Mutating a minibinder against a Xanthocytophaga response regulatory domain

A tyrosine on one of the target's helices is the landmark of this site. It sits among isoleucines in a hydrophobic patch, with a group of aspartates close by. The target is a response regulatory domain-containing protein from Xanthocytophaga, possibly just one domain of it, and the binder is a helical miniprotein of 63 residues. All structures and outcomes here are computed predictions, and none has been measured in an experiment.

Target sequence: MNLLLSLRIGALIPQYYQNSTLDLIRKEAKDLIIYDCDNHSDSIIISYAADLLEKSAKAAIIIEMEQEQEVAFPLGQLRLLFTKLIQHTTKILVFTVGTHPAANHILQALPATIQFHNLDNPKQVKQILSFLDRINEQ

Starting binder: SEADRIWYGNKIFRRVARYRLEPGLSVAEAVARMREPREIFTPYLSDADIDAFLDEYERHAGA

Structure prediction before any mutation:
Amino acid sequence: MNLLLSLRIGALIPQYYQNSTLDLIRKEAKDLIIYDCDNHSDSIIISYAADLLEKSAKAAIIIEMEQEQEVAFPLGQLRLLFTKLIQHTTKILVFTVGTHPAANHILQALPATIQFHNLDNPKQVKQILSFLDRINEQ
Amino acid sequence: SEADRIWYGNKIFRRVARYRLEPGLSVAEAVARMREPREIFTPYLSDADIDAFLDEYERHAGA
């Protein structure tokens, strides 16, 4: 299966928060497996994400890094998922928004990442979906 | 669909995890809070799917 995995590093968000970009992607690709987690997610949420990544044929990884105040937001349990990304470099493409010192250090171990200014642009959504559709070209 | 199942299962996990941030709330108590107010999920998930995600969460948290 193809996976879209959304990772967020930032402040704790409200329980009922809706990610409008993920909603749009889901409307455009109804059979796409979409999962999200963040730096506040517990080990159960992170473990499920790692299992999805392991089972996936192709995975687009979105990493949204909220602008830091005086102290960088902690990575929390996401650190374990980042080690998984390094183990699956041949099947993933990482798309980043923002920067984070600890995350950037880990991302430098990946062969390629694509940095976006934001995710509000439909062209960026199409670029993500274009990568995921390449599984069907074989 | 599998996509719908994973999408809404992720939301179930995140909601239970948020209840666990409350001081003194056990995993069993957090899971129990999700077993009753399932109206927001039942148009999209069967009761069996909801219970399966809650059981999985509780099993992993007990490990």
């Amino acid at each position: 299966m193809n996976l879209l995995l959304s990772l967020r590093i930032g402040a704790l968000i409200p329980q009922y928060y809706q990610n409008s970009t993920l909603d749009l992607i889901r409307k455009e690709a109804k059979d796409l497996i979409i999962y999200d987690c963040d730096n506040h997610s517990d080990s159960i949420i992170i473990s499920y994400a790692a299992d999805l990544l392991e089972k996936s044929a192709k995975a687009a990884i979105i990493i949204e890094m909220e602008q830091e105040q005086e102290v960088a937001f902690p990575l929390g349990q996401l650190r374990l998922l980042f080690t998984k990304l390094i183990q699956h470099t041949t099947k993933i493409l990482v798309f980043t928004v923002g920067t984070h010192p600890a995350a950037n250090h880990i991302l430098q171990a990946l062969p390629a990442t694509i940095q976006f200014h934001n995710l509000d642009n439909p062209k960026q959504v199409k670029q993500i979906l274009s990568f995921l559709d390449r599984i069907n070209e074989q | 669909s599998e996509a719908d199942r994973i999408w809404y299962g992720n939301k179930i996990f995140r909601r239970v995890a948020r209840y666990r941030l409350e001081p003194g709330l056990s995993v069993a108590e957090a899971v129990a809070r999700m077993r009753e107010p399932r109206e927001i999920f039942t148009p999209y998930l069967s009761d069996a799917d909801i219970d399966a995600f809650l059981d999985e969460y509780e099993r992993h948290a007990g490990a």

The binder's first helix supplies most of the starting interface. Its Ile6, Trp7 and Phe13 cover hydrophobic surface, including the landmark Tyr48, while its Asp4 pairs with target Arg26. Binder Arg14 pairs with target Asp36 and Asp38, and binder Arg20 with target Asp42. The third helix lies over target Asp42, Ile44 and Tyr48. Each round mutates the best design so far, the incumbent, and is compared with it.

1. Phe13→Trp, in the first helix, is predicted to improve binding. The phenylalanine rests against target Ile45 and Tyr48, and the tryptophan keeps both while also reaching Ile44. The larger ring probably covers this hydrophobic patch more fully, although binder Glu56 loses contact with target Tyr48. This variant becomes the incumbent.

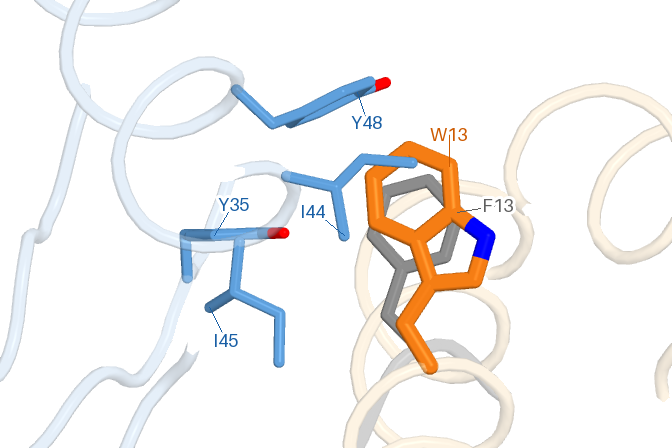
Phe13→Trp beside target Tyr35, Ile44, Ile45 and Tyr48, with the old side chain in gray, the new one in orange and target residues in blue. Throughout, dashed lines are the polar contacts of just the one model drawn; some don't hold up in repeat predictions, and the text doesn't count them.

2. Ala17→Ser, a turn further along, leaves predicted binding about the same. The alanine only grazes target Asp42 and Ile45, whereas the serine hydroxyl hydrogen bonds to Asp42. Elsewhere, binder Arg15 comes away from target Gln15. A new hydrogen bond may gain little when both partners must give up water to form it. The mutation is not kept.

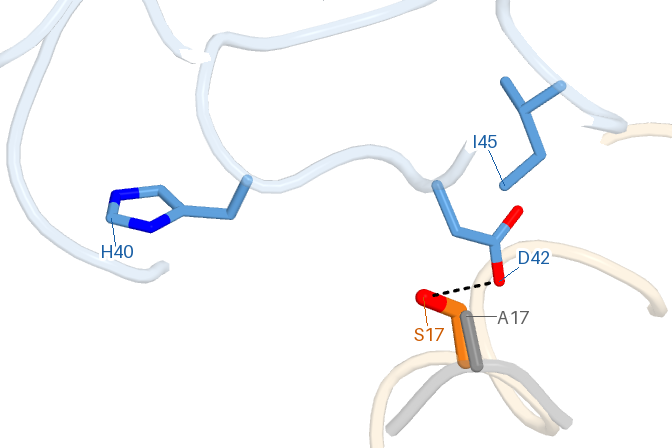
Ala17→Ser with target His40, Asp42 and Ile45.

3. With Lys11→Arg + Ala61→Glu, predicted affinity increases. In the first helix, Lys11 hardly reaches target Tyr17, but the arginine forms a salt bridge with target Asp36 and both touches and hydrogen bonds to Tyr16. Near the end of the third helix, Ala61 has no lasting contact, while the glutamate lies against target Asp42 and Ile44 and hydrogen bonds to Ser43 and to the backbone of Ser43 and Ile44. Those residues begin a target helix, where exposed amides suit a carboxylate, which may offset the like charge of Asp42. Either mutation could account for the gain, and both are carried forward.

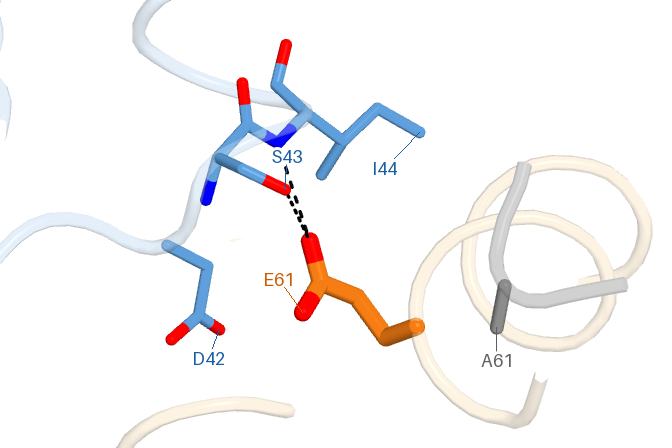
Ala61→Glu with target Asp42, Ser43 and Ile44.

4. Ala17→Ser + Glu22→Val + Pro23→Gly, all toward the end of the first helix, ranks better. Ser17 again turns a marginal contact with target Asp42 into a hydrogen bond. Glu22 has no steady partner, but the valine settles onto Leu12 and Pro14 in a target loop, and binder Arg18 also picks up Leu12. Position 23 stays off the target. Among other shifts, target Asp36 gains a salt bridge with binder Arg14 and loses a hydrogen bond with binder Asn10. Since the serine alone made no difference earlier, the new nonpolar contact is a plausible cause, though it is not isolated. All three mutations join the incumbent.

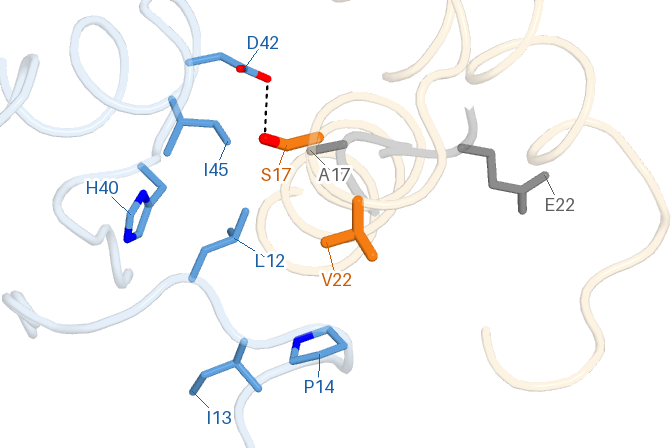
Ala17→Ser and Glu22→Val with target Leu12, Ile13, Pro14, His40, Asp42 and Ile45.

5. Arg11→Asp + Arg15→Leu is predicted to be harmless but no help. Reversing the charge at position 11 trades the salt bridge to target Asp36 for a hydrogen bond to target Gln18, and neither residue at position 15 has a stable contact. Binder Arg14 loses its pairing with target Asp38, while binder Ile6 and Asn10 gain contacts with target Tyr35 and Asp36, respectively. The lost salt bridges appear replaceable in this setting. The incumbent stays.

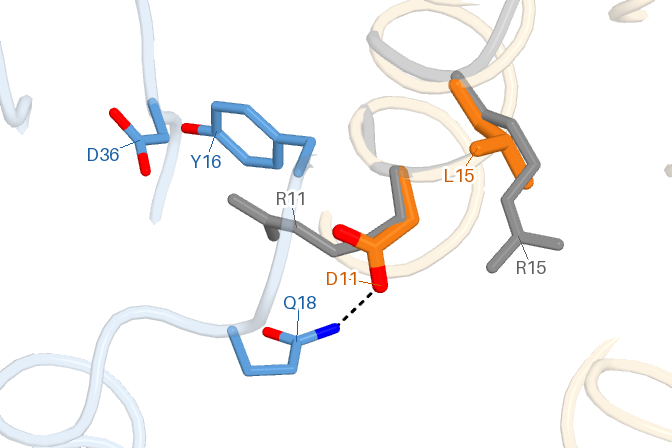
Arg11→Asp and Arg15→Leu with target Tyr16, Gln18 and Asp36.

6. Pro43→Gln ranks about level with the incumbent. This position is in a binder loop, and neither side chain engages the target, which probably explains the indifference. The proline is retained.

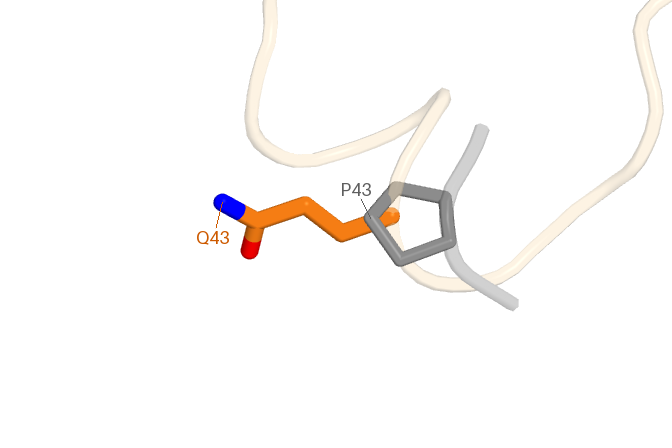
Pro43→Gln, with no target residue near enough to be drawn.

7. Predicted binding is far weaker with Arg11→Asn + Tyr57→Val + Glu61→Leu. The variant cannot be placed on the target with confidence, so its contacts are unknown. It removes the side chains behind the Arg11 salt bridge to target Asp36, the Tyr57 hydrogen bond to target Asp42, and the Glu61 hydrogen bonds to target Ser43 and Ile44. Valine and leucine side chains cannot hydrogen bond, so a loosened third helix is a reasonable suspicion, but the blame cannot be divided. The variant is discarded.

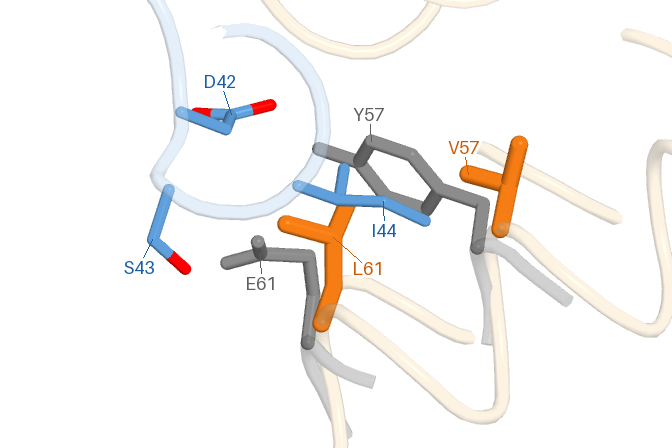
Glu61→Leu and Tyr57→Val laid onto the earlier design's pose, with target Asp42, Ser43 and Ile44.

8. Val22→Ile makes no real difference to predicted affinity. Both branched side chains lie against target Leu12 and Pro14, and the extra carbon finds no new partner. Valine seems sufficient for this small patch and remains in place.

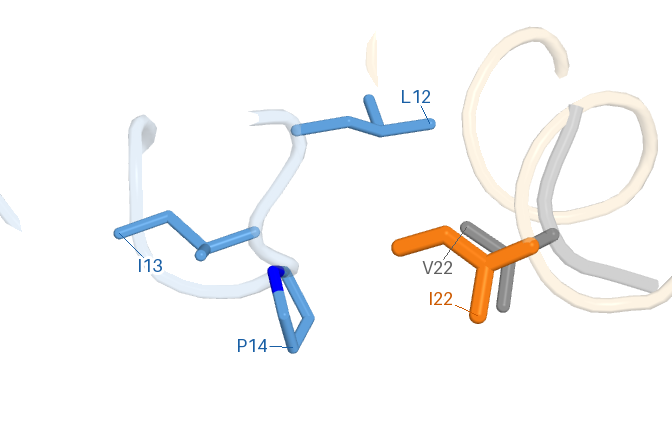
Val22→Ile with target Leu12, Ile13 and Pro14.

9. Trp13→Phe + Arg18→Met ranks about the same. This time phenylalanine reaches target Ile44, Ile45 and Tyr48, just as tryptophan does. Methionine gives up the arginine's salt bridge to target Asp38 and its hydrogen bond to the Ile13 backbone, lying along Leu12, Ile13 and Pro14 instead. Target Tyr48 loses binder Ile6 but gains packing and a hydrogen bond from binder Glu56. These exchanges may cancel, or the advantage of tryptophan may depend on its surroundings. Neither mutation is adopted.

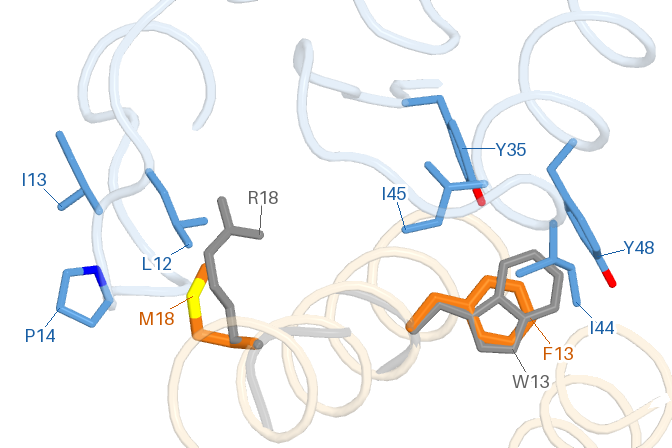
Arg18→Met and Trp13→Phe with target Leu12, Ile13, Pro14, Tyr35, Ile44, Ile45 and Tyr48.

10. Arg15→Tyr + Glu61→Asp is predicted to impair binding. The tyrosine finds target Tyr16, where the arginine has no steady contact, but Asp61 loses the glutamate's whole hold on target Asp42, Ser43 and Ile44. Aspartate has the same charge and is a carbon shorter, so it probably cannot reach the backbone amides. Packing of binder Tyr8 on target Arg26 and binder Arg14 on target Asp36 also disappears, and the new tyrosine may share the blame. The incumbent stands.

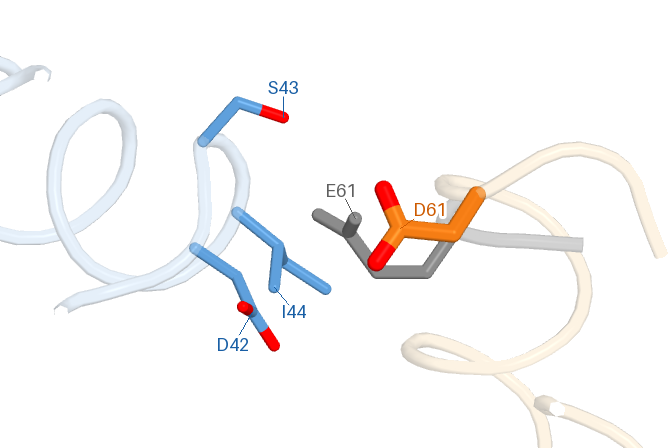
Glu61→Asp with target Asp42, Ser43 and Ile44.

11. With Glu2→Asp + Tyr57→His, predicted affinity decreases sharply. Position 2, at the start of the first helix, only brushes target Ile33 before and after. His57 still hydrogen bonds to target Asp42 and touches Ile44, but it lacks the tyrosine's packing against Asp42, and binder His60 parts from target Ser43. The smaller ring may seat the third helix less well, though these modest changes do not fully explain so large a drop. Both mutations are dropped.

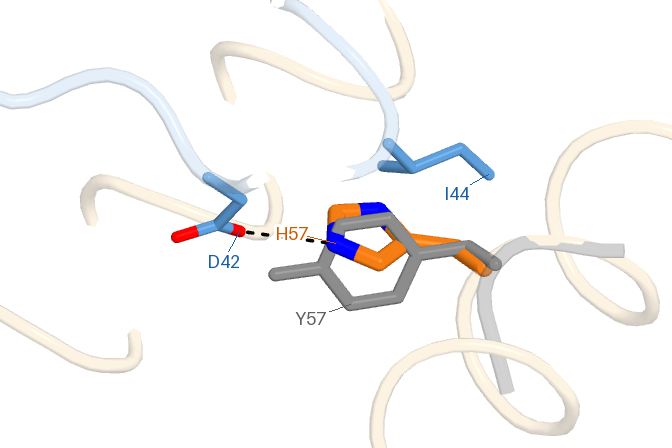
Tyr57→His with target Asp42 and Ile44.

12. Glu2→Asp alone is predicted to be harmless, with no gain either. Both acids stay at the fringe of target Ile33. This points to Tyr57→His as the damaging mutation in the previous round, unless the two interact. The incumbent keeps Glu2.

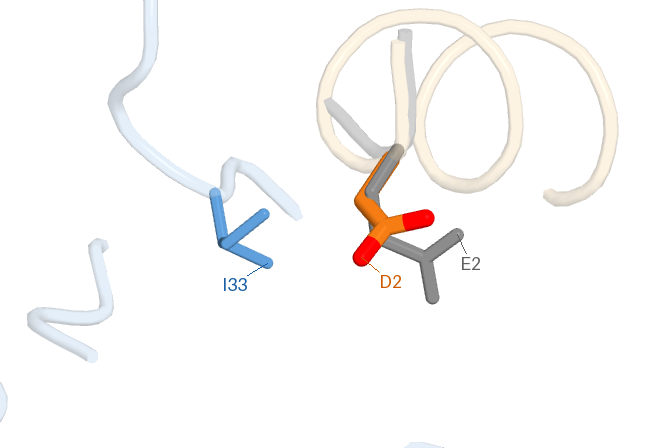
Glu2→Asp with target Ile33.

13. After Trp7→Tyr, predicted binding is essentially unchanged. The tryptophan, in the first helix, spans target Leu22, Arg26 and Ile34, and the smaller tyrosine keeps Arg26 and Ile34. Binder Glu61 also loses its hydrogen bond to the backbone of target Ser43. Neither lost contact appears essential, and Trp7 stays.

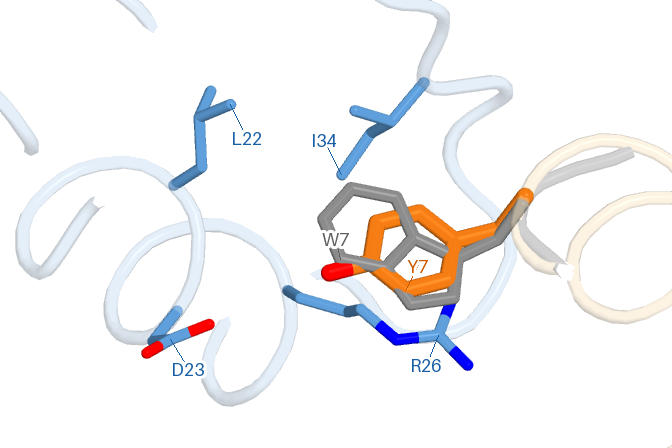
Trp7→Tyr with target Leu22, Asp23, Arg26 and Ile34.

14. Trp7→Ile + Leu21→Phe ranks neither better nor worse. Isoleucine likewise holds target Arg26 and Ile34 without Leu22, suggesting that position 7 does not need a ring. Late in the first helix, Leu21 rests on target Leu12 and His40, whereas phenylalanine only skims Leu12 and Asp42. Binder Arg11 loses its salt bridge to target Asp36, and binder Ile6 gains target Tyr35. The pair is not carried forward.

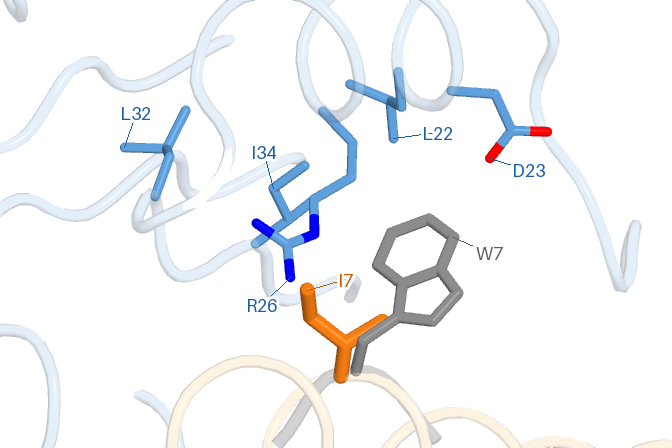
Trp7→Ile with target Leu22, Asp23, Arg26, Leu32 and Ile34.

15. Glu2→Arg + Arg11→Ile is predicted to be very harmful. No reliable arrangement of the complex emerges, so there are no new contacts to explain it. In the incumbent, Glu2 scarcely meets target Ile33 and Arg11 pairs with target Asp36. Losing that salt bridge is unlikely to be the whole reason, since rounds 5 and 14 tolerate it. A hydrophobic residue in polar surroundings, or a positive charge at the start of a helix, could contribute. The incumbent is unchanged.

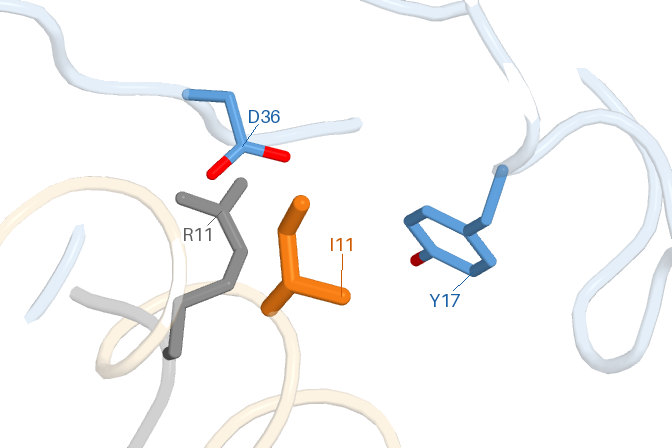
Arg11→Ile with target Tyr17 and Asp36.

16. Predicted binding is stronger with Tyr8→His + Pro37→Asn. In the first helix, Tyr8 leans on target Arg26, while the histidine hydrogen bonds to it, as a neutral imidazole can by acting as an acceptor. Position 37 has no steady target contact either way, but removing a proline may ease strain in the second helix. The gain comes despite binder His60 and Glu61 losing hydrogen bonds to the side chain of target Ser43. Neither mutation can be credited alone, and both are kept.

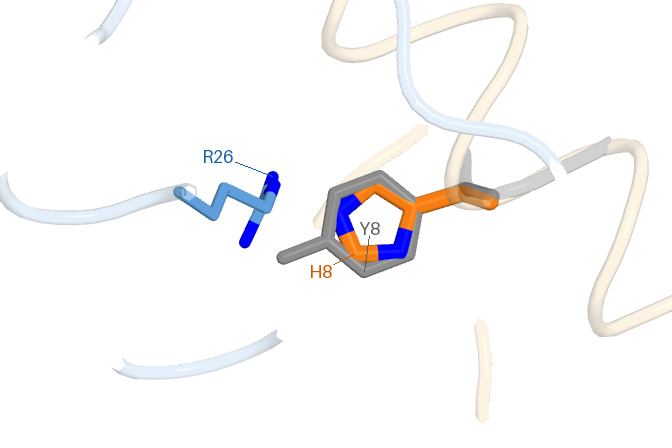
Tyr8→His with target Arg26.

The design from round 16 is the best overall. It ranks far better than the start and has a confidently predicted interface, carrying Tyr8→His + Lys11→Arg + Phe13→Trp + Ala17→Ser + Glu22→Val + Pro23→Gly + Pro37→Asn + Ala61→Glu.

Final binder: SEADRIWHGNRIWRRVSRYRLVGGLSVAEAVARMRENREIFTPYLSDADIDAFLDEYERHEGA

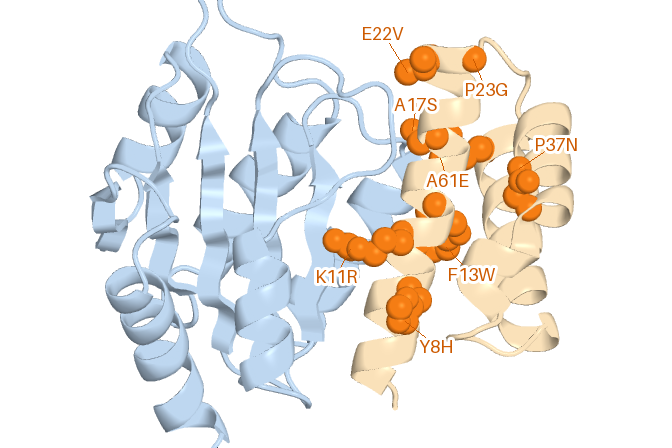
The whole final complex, with the target in pale blue, the binder in pale orange and side chains that differ from the start as orange spheres.

The predictions favor a first helix that covers the target's hydrophobic patches. That means a large aromatic at binder position 13 over target Ile44, Ile45 and Tyr48, with binder Ile6 alongside. Position 7 accepts tryptophan, tyrosine or isoleucine against target Arg26 and Ile34, and position 22 takes valine or isoleucine against target Leu12 and Pro14. Around these, the best design meets the target's aspartates with Arg11, Arg14, Ser17, Arg18 and Arg20, and target Arg26 with Asp4 and His8, although several of the salt bridges appear exchangeable.

The third helix looks less forgiving. There the predictions favor tyrosine at position 57 against target Asp42 and Ile44 and, on evidence from combined mutations only, a glutamate at position 61 long enough to reach the backbone of target Ser43 and Ile44. They argue against shrinking either residue or making both aliphatic, and against combining arginine at position 2 with isoleucine at position 11.